# Substitutions in a nanobody directed at kinesin light chain

The target was kinesin light chain from sordariomyceta.

Target sequence: MLTSIGNLASTFWKQGRWEEAEKLNIRVLEARKTKLGANHPDTLVSMGNLASTYRIQGRWKEAEKLEVQALEMSKMKLGTDHPDTLASMNDLAGIYWDSTRFEEAKTLMRHCVQLRGVRLGDKHLDYLSAAKTLARWES

Starting nanobody, numbered sequentially along the chain: QVQLVESGGGLVQAGGSLRLSCAASGFTGSIDGMAWYRQAPGKEREWVAAINVESGTTKYADSVKGRFTISRDNAKNTVYLQMNSLKPEDTAVYYCYVKSDDYYWGQGTQVTVSA

Predicted structure:
């Protein structure tokens, strides 16, 4: 399993070794695509991890490309209201927000909050997190 | 409540210096990284510099290398951007950006560099 390599990439990211984290996340992503398939949940997590690395560097086009792919694959494989699909929606909305696509960001985040509320309930931490973010954006 | 408050912007002549500050408060978790972005009128927001909180590692956009220095006061959750040898092209609203449990933007501080 590639979990240990993913933990190392997260450690590198927190240490400010962002280029090393990026290279490692790329290797993990390609290995998971080959061994598990492009739409396997672990492959989708790897896409999100790499997108997060691009996002903090302001590489929003690269982050968006990955997160859109992850979201579409998650919808097809897991369903539109699956927690992992909603996590991808949340992350994509953040990328839109950071790149100043504010209305697209708010539209997508509102949908994410609605679905998290229905699926998980209004006391769930993921719902509360998304709702807090949306409130901040709309204030 | 998370707040990011930028200060230190203003009007300066080309060749001059400014020091921007961003004070971060209200975070319940650890701060992973802090960065500065800028947006000139009619342009897309662009990354300027970043610092990793734990390691102190810094990175800079090519357009500012050698002129700008990002630094952090570990005790106060404050990030700074020392801007030297300023050019009219540096005129923009400068935004603080923080990665923690989520991604947070400050409200921005205006820097205007006159020729």
């Amino acid at each position: 399993m590639l979990t240990s390599i993913g933990n190392l990439a997260s450690t590198f990211w927190k240490q400010g070794r962002w280029e090393e984290a990026e290279k490692l996340n790329i290797r993990v992503l390609e290995a998971r695509k080959t061994k598990l398939g492009a739409n396997h949940p672990d492959t989708l997590v790897s896409m999100g991890n790499l997108a997060s690395t691009y996002r903090i560097q302001g590489r929003w086009k690269e982050a968006e490309k990955l997160e859109v792919q992850a979201l579409e694959m998650s919808k097809m494989k897991l369903g539109t209201d699956h927690p992992d699909t909603l996590a991808s929606m949340n992350d994509l909305a953040g990328i839109y927000w950071d790149s100043t696509r504010f209305e697209e960001a708010k539209t997508l985040m509102r949908h994410c909050v609605q679905l998290r509320g229905v699926r998980l309930g209004d006391k769930h931490l993921d719902y509360l997190s998304a709702a807090k973010t949306l409130a901040r954006w709309e204030s | 409540q998370v707040q990011l408050v930028e200060s230190g912007g203003g009007l300066v002549q080309a060749g001059g210096s400014l020091r921007l500050s961003c004070a971060a408060s209200g975070f319940t978790g650890s701060i992973d990284g802090m960065a500065w972005y800028r947006q000139a009128p009619g342009k897309e927001r662009e990354w300027v510099a970043a610092i990793n909180v734990e390691s102190g590692t810094t990175k800079y956009a090519d357009s500012v290398k050698g002129r700008f220095t990002i630094s952090r006061d570990n005790a106060k959750n404050t990030v700074y951007l020392q801007m030297n040898s300023l050019k009219p092209e540096d005129t923009a609203v400068y935004y603080c950006y923080v990665k923690s449990d989520d991604y947070y933007w400050g409200q921005g501080t205006q820097v205007t560099v006159s020729a």

All structures and binding effects described here were computed, and none was measured.

## K99Y

Each trial was compared with the parent sequence, the best design up to that point. In the binder's CDR3, K99 lay against target I56. Seemingly, the K99Y variant's affinity was lower, and it was discarded. The tyrosine touched both I56 and target W13, but in CDR2, S55 lost a hydrogen bond and K59 a packing contact. Those losses may have outweighed new contacts made by binder N52 and Y103.

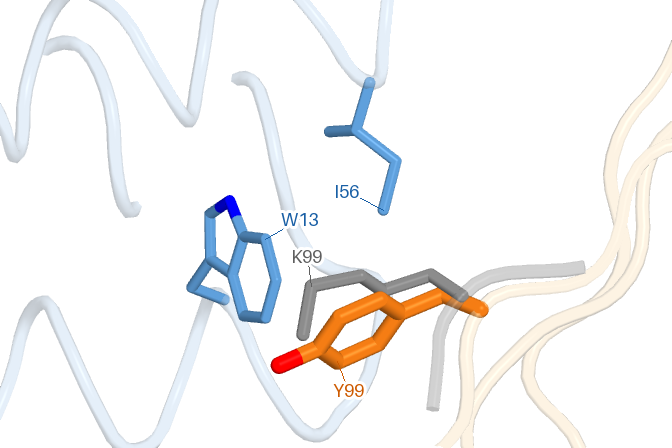
K99Y beside target W13 and I56, with the old side chain gray, the new one orange and target residues blue. Dashes in these pictures mark polar contacts in a single prediction; the text goes by what most predictions agree on, which may be fewer bonds.

## Y103I

Binder Y103, in CDR3, rested on target R55 and hydrogen-bonded to R136 through its backbone. Predicted binding deteriorated sharply after Y103I. No reliable complex emerged, perhaps because a short, branched side chain could not replace the ring's broad contact with arginine.

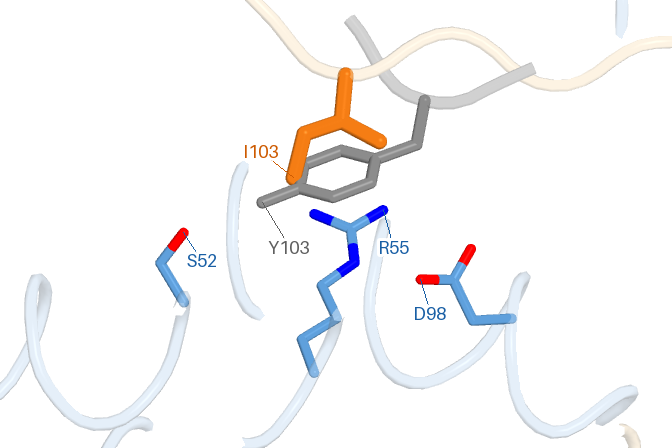
Y103I with target S52, R55 and D98.

## N52D

In CDR2, binder N52 hydrogen-bonded to the backbone of target K14 and touched G16. N52D was predicted to weaken binding greatly, and its placement was uncertain. A negative charge facing backbone carbonyls would plausibly be unfavorable.

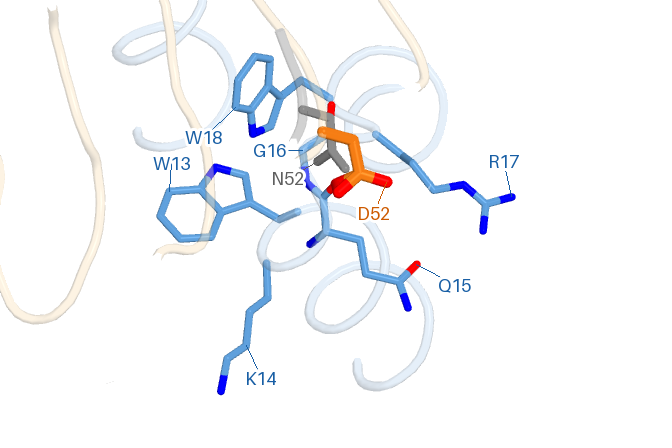
N52D near target K14, Q15 and G16.

## Y97G

Binder Y97, in CDR3, contacted target I56 and D98 and hydrogen-bonded to the latter. Y97G seemed to diminish affinity severely, leaving no dependable binding geometry. Glycine removed both ring and hydroxyl, and may also have loosened the loop.

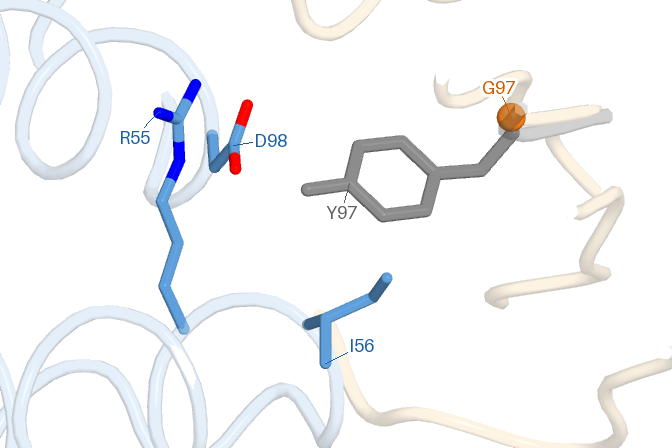
Y97G with target R55, I56 and D98.

## Y97E

The next trial gave glutamate to the same binder position, between target I56 and D98. The variant's predicted affinity decreased steeply, again without a credible complex. Glutamate probably repelled D98, to which tyrosine could donate a hydrogen bond.

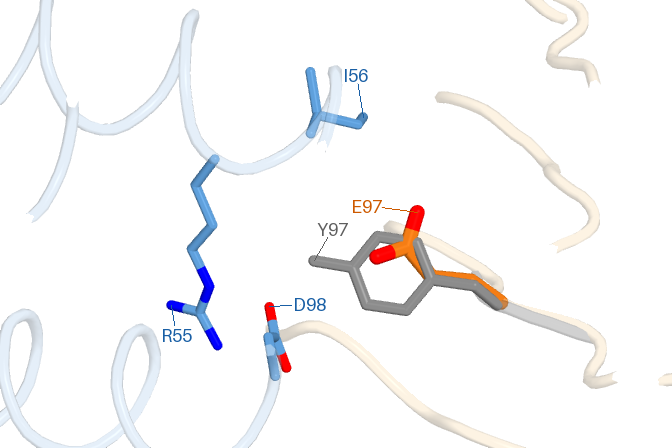
Y97E laid onto the parent's pose, with target R55, I56 and D98.

## K59L

Binder K59, in CDR2, lay against target W18 and formed a salt bridge with E19. With K59L, engagement of the target was expected to be impaired. Leucine retained the W18 contact, so the missing charge pair was the likely cost.

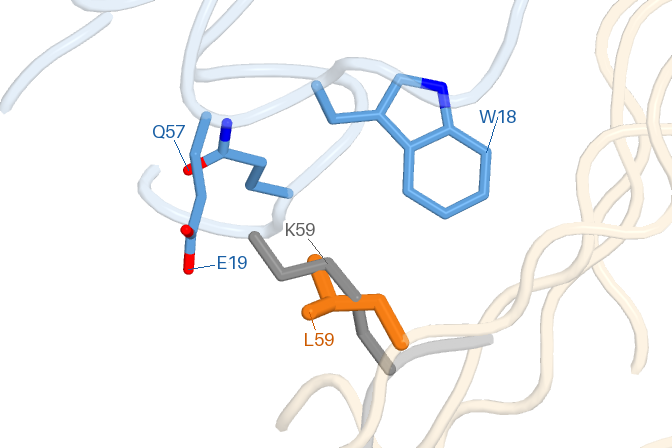
K59L with target W18, E19 and Q57.

## D32G

Binder D32, in CDR1, had no persistent contact with the target. The D32G variant's affinity appeared about the same, and the parent sequence was retained. Glycine only grazed target K14, while binder K59 lost contact with W18. The aspartate apparently contributed little here.

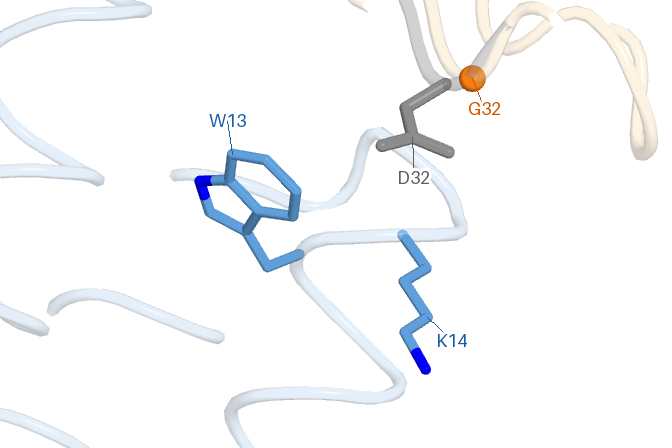
D32G near target W13 and K14.

## D102S

In CDR3, binder D102 hydrogen-bonded to target T133 and formed a salt bridge with R136. Modelled binding deteriorated greatly after D102S, and no convincing arrangement was found. Serine can form hydrogen bonds but is shorter and neutral, which suggested that charge or reach mattered.

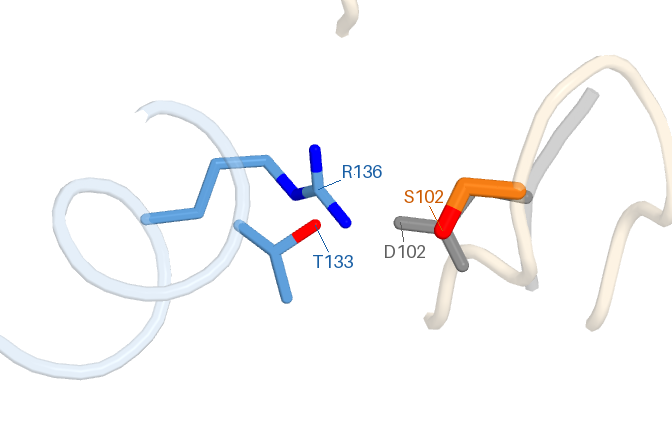
D102S with target T133 and R136.

## K99L

This trial placed leucine at binder K99, the neighbor of target I56. K99L was predicted to weaken binding far below that of the parent sequence, with no trustworthy pose. Since tyrosine had also fared worse, lysine's flexibility or charge may have mattered, although its contacts did not reveal which.

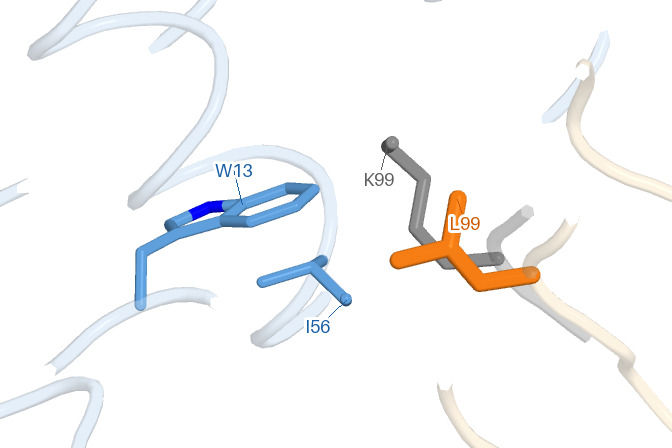
K99L with target W13 and I56.

## D102M

Methionine next replaced binder D102, the partner of target T133 and R136. D102M seemed to diminish affinity drastically, and the binder could not be placed reliably. A longer, nonpolar side chain evidently could not stand in for the carboxylate.

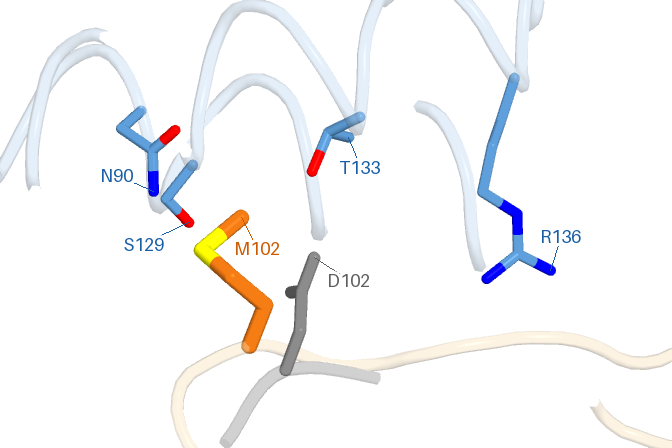
D102M near target S129, T133 and R136.

## Y104T

Binder Y104, in CDR3, lay against target R136. The Y104T variant's computed affinity decreased greatly, and its binding mode was unresolved. Threonine was probably too small to cover the arginine as an aromatic ring could.

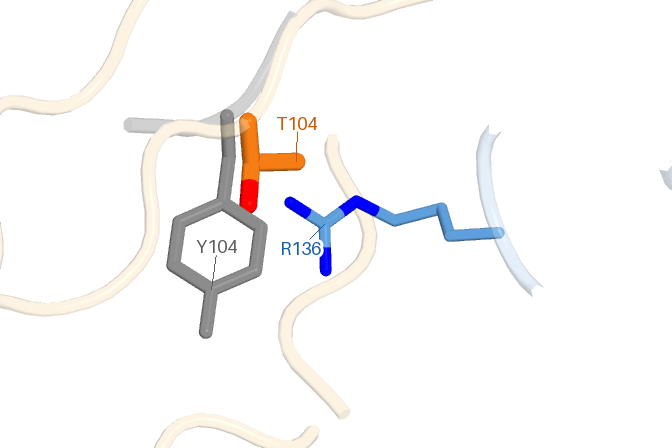
Y104T laid onto the parent's pose, with target R136.

## D102F

Phenylalanine was then tried in place of binder D102 and its polar links to target T133 and R136. With D102F, engagement was expected to be severely impaired, and no well-defined complex resulted. Rings can stack on arginine, but this apparently could not compensate for the salt bridge and hydrogen bond.

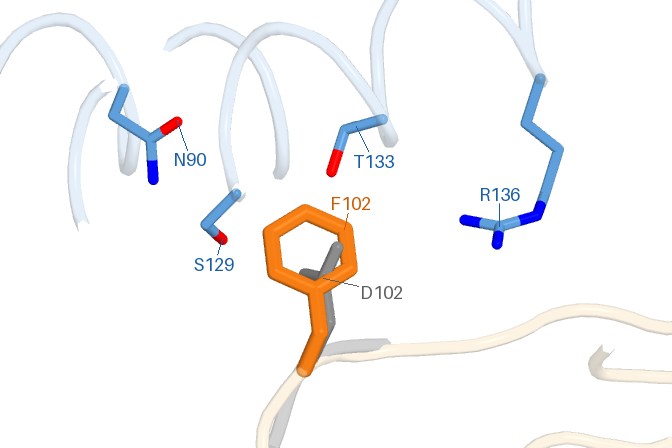
D102F near target S129, T133 and R136.

## T57R

Binder T57, in CDR2, touched G16 in a target loop. Seemingly, the T57R variant's affinity was higher, and it became the parent sequence. The arginine reached target R17, and binder Y103 gained contact with I56. Arginines can stack despite their like charges, so the added packing may have outweighed the repulsion.

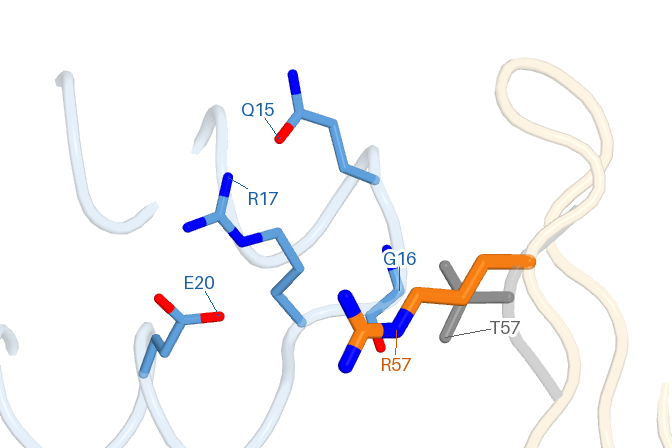
T57R with target Q15, G16, R17 and E20.

## N52A

In the new parent sequence, binder N52 hydrogen-bonded to the backbone of target K14 and touched Q15 and G16. Predicted binding improved after N52A, which was carried forward with T57R. Alanine kept only the Q15 contact, so the contacts did not explain the gain. Taken with N52D, tested before T57R, the result suggested that a small, neutral residue suited this site.

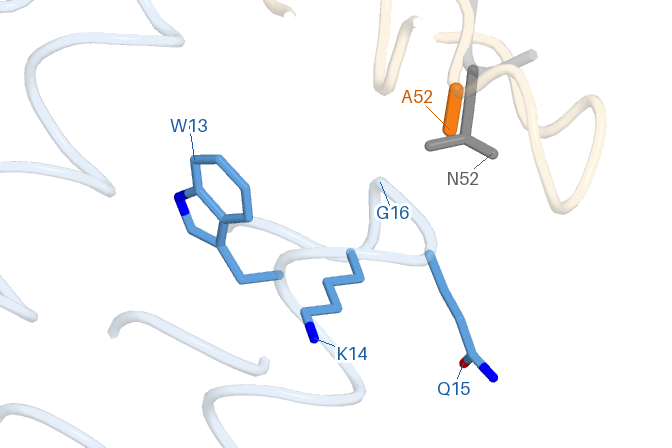
N52A near target K14, Q15 and G16.

## D102Y

Binder D102, which had paired with target T133 and R136, was changed to tyrosine. D102Y was predicted to weaken binding greatly. The binder shifted, and the tyrosine merely brushed target N90 and R116. Binder Y103 lost its backbone hydrogen bond to R136, and Y97 took over the I56 contact from K99. The aspartate had probably held this loop in place.

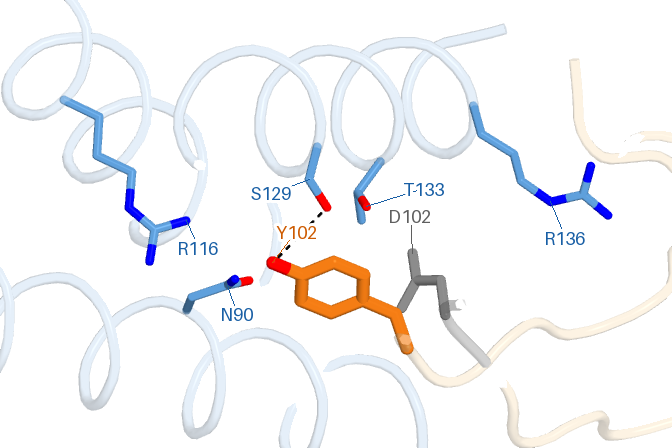
D102Y with target N90, R116, T133 and R136.

## Y104R

Arginine replaced binder Y104, whose ring had rested on target R136. Y104R seemed to diminish affinity greatly. The new side chain still touched R136, but brought like charges together, and binder D102 lost both its salt bridge and its hydrogen bond. New bonds from framework Y37 and W47 to the target backbone did not compensate. Unlike at position 57, pairing arginines here apparently disrupted an existing charge pair.

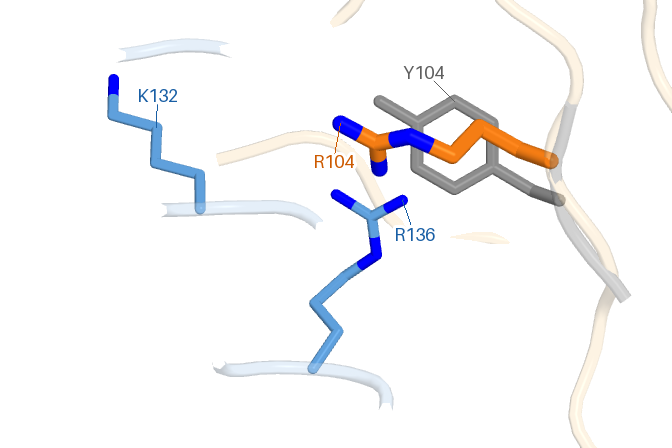
Y104R with target K132 and R136.

## Y104P

Proline was also tested at binder Y104, opposite target R136. The variant's predicted affinity decreased sharply. The binder moved, proline scarcely reached R136, and binder Y97 lost its hold on target D98, although new contacts formed elsewhere. Proline probably both removed the aromatic surface and distorted the CDR3 backbone.

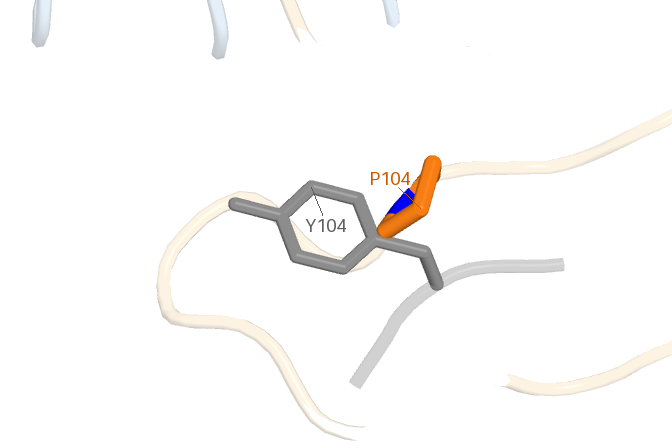
Y104P, with the parent binder laid onto the new pose and no target residue near enough to draw.

## G33A

Binder G33, in CDR1, made no consistent contact with the target. With G33A, engagement was expected to be enhanced, and the substitution was kept. The added methyl group met target W18, probably filling a small gap beside the ring, and may also have stiffened the loop.

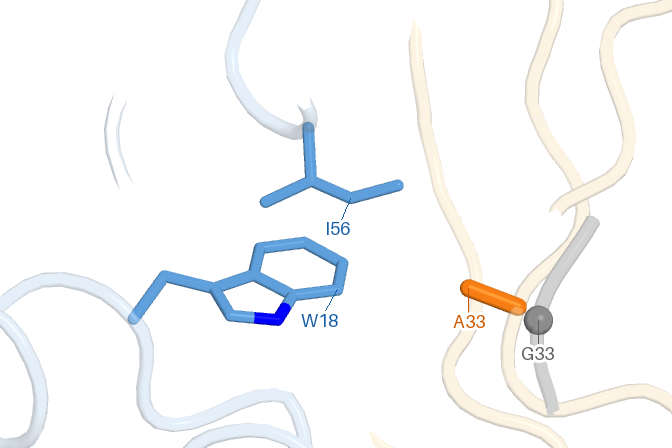
G33A with target W18 and I56.

## The final design and the target's preferences

The best design combined T57R, N52A and G33A. It was predicted to bind far better than the starting nanobody, with a confidently modelled interface.

Final sequence: QVQLVESGGGLVQAGGSLRLSCAASGFTGSIDAMAWYRQAPGKEREWVAAIAVESGRTKYADSVKGRFTISRDNAKNTVYLQMNSLKPEDTAVYYCYVKSDDYYWGQGTQVTVSA

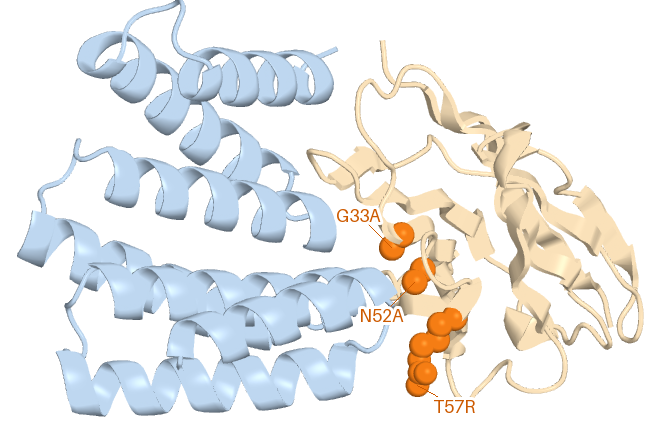
The final complex, with the target pale blue, the binder pale orange and side chains that differ from the start as orange spheres.

The predictions favored leaving the binder's CDR3 intact. They called for aspartate at 102 to pair with target T133 and R136, and for tyrosines at 97, 103 and 104, facing D98, R55 and R136 respectively. Lysine was preferred at 99, against target W13 and I56. Framework Y37, R45 and W105 packed around target W60, but were not varied.

The predicted gains came from CDR1 and CDR2, facing target Q15 to W18. The models favored alanine at binder position 33 against W18, alanine at 52 against Q15, and a long arginine at 57 along G16 and R17. They also favored retaining lysine at 59 for its salt bridge with E19, whereas position 32 tolerated glycine.

The predictions argued against acidic residues at binder positions 52 and 97, neutral replacements for D102 or K59, a positive charge at 104, and the loss of any of the three tested CDR3 rings.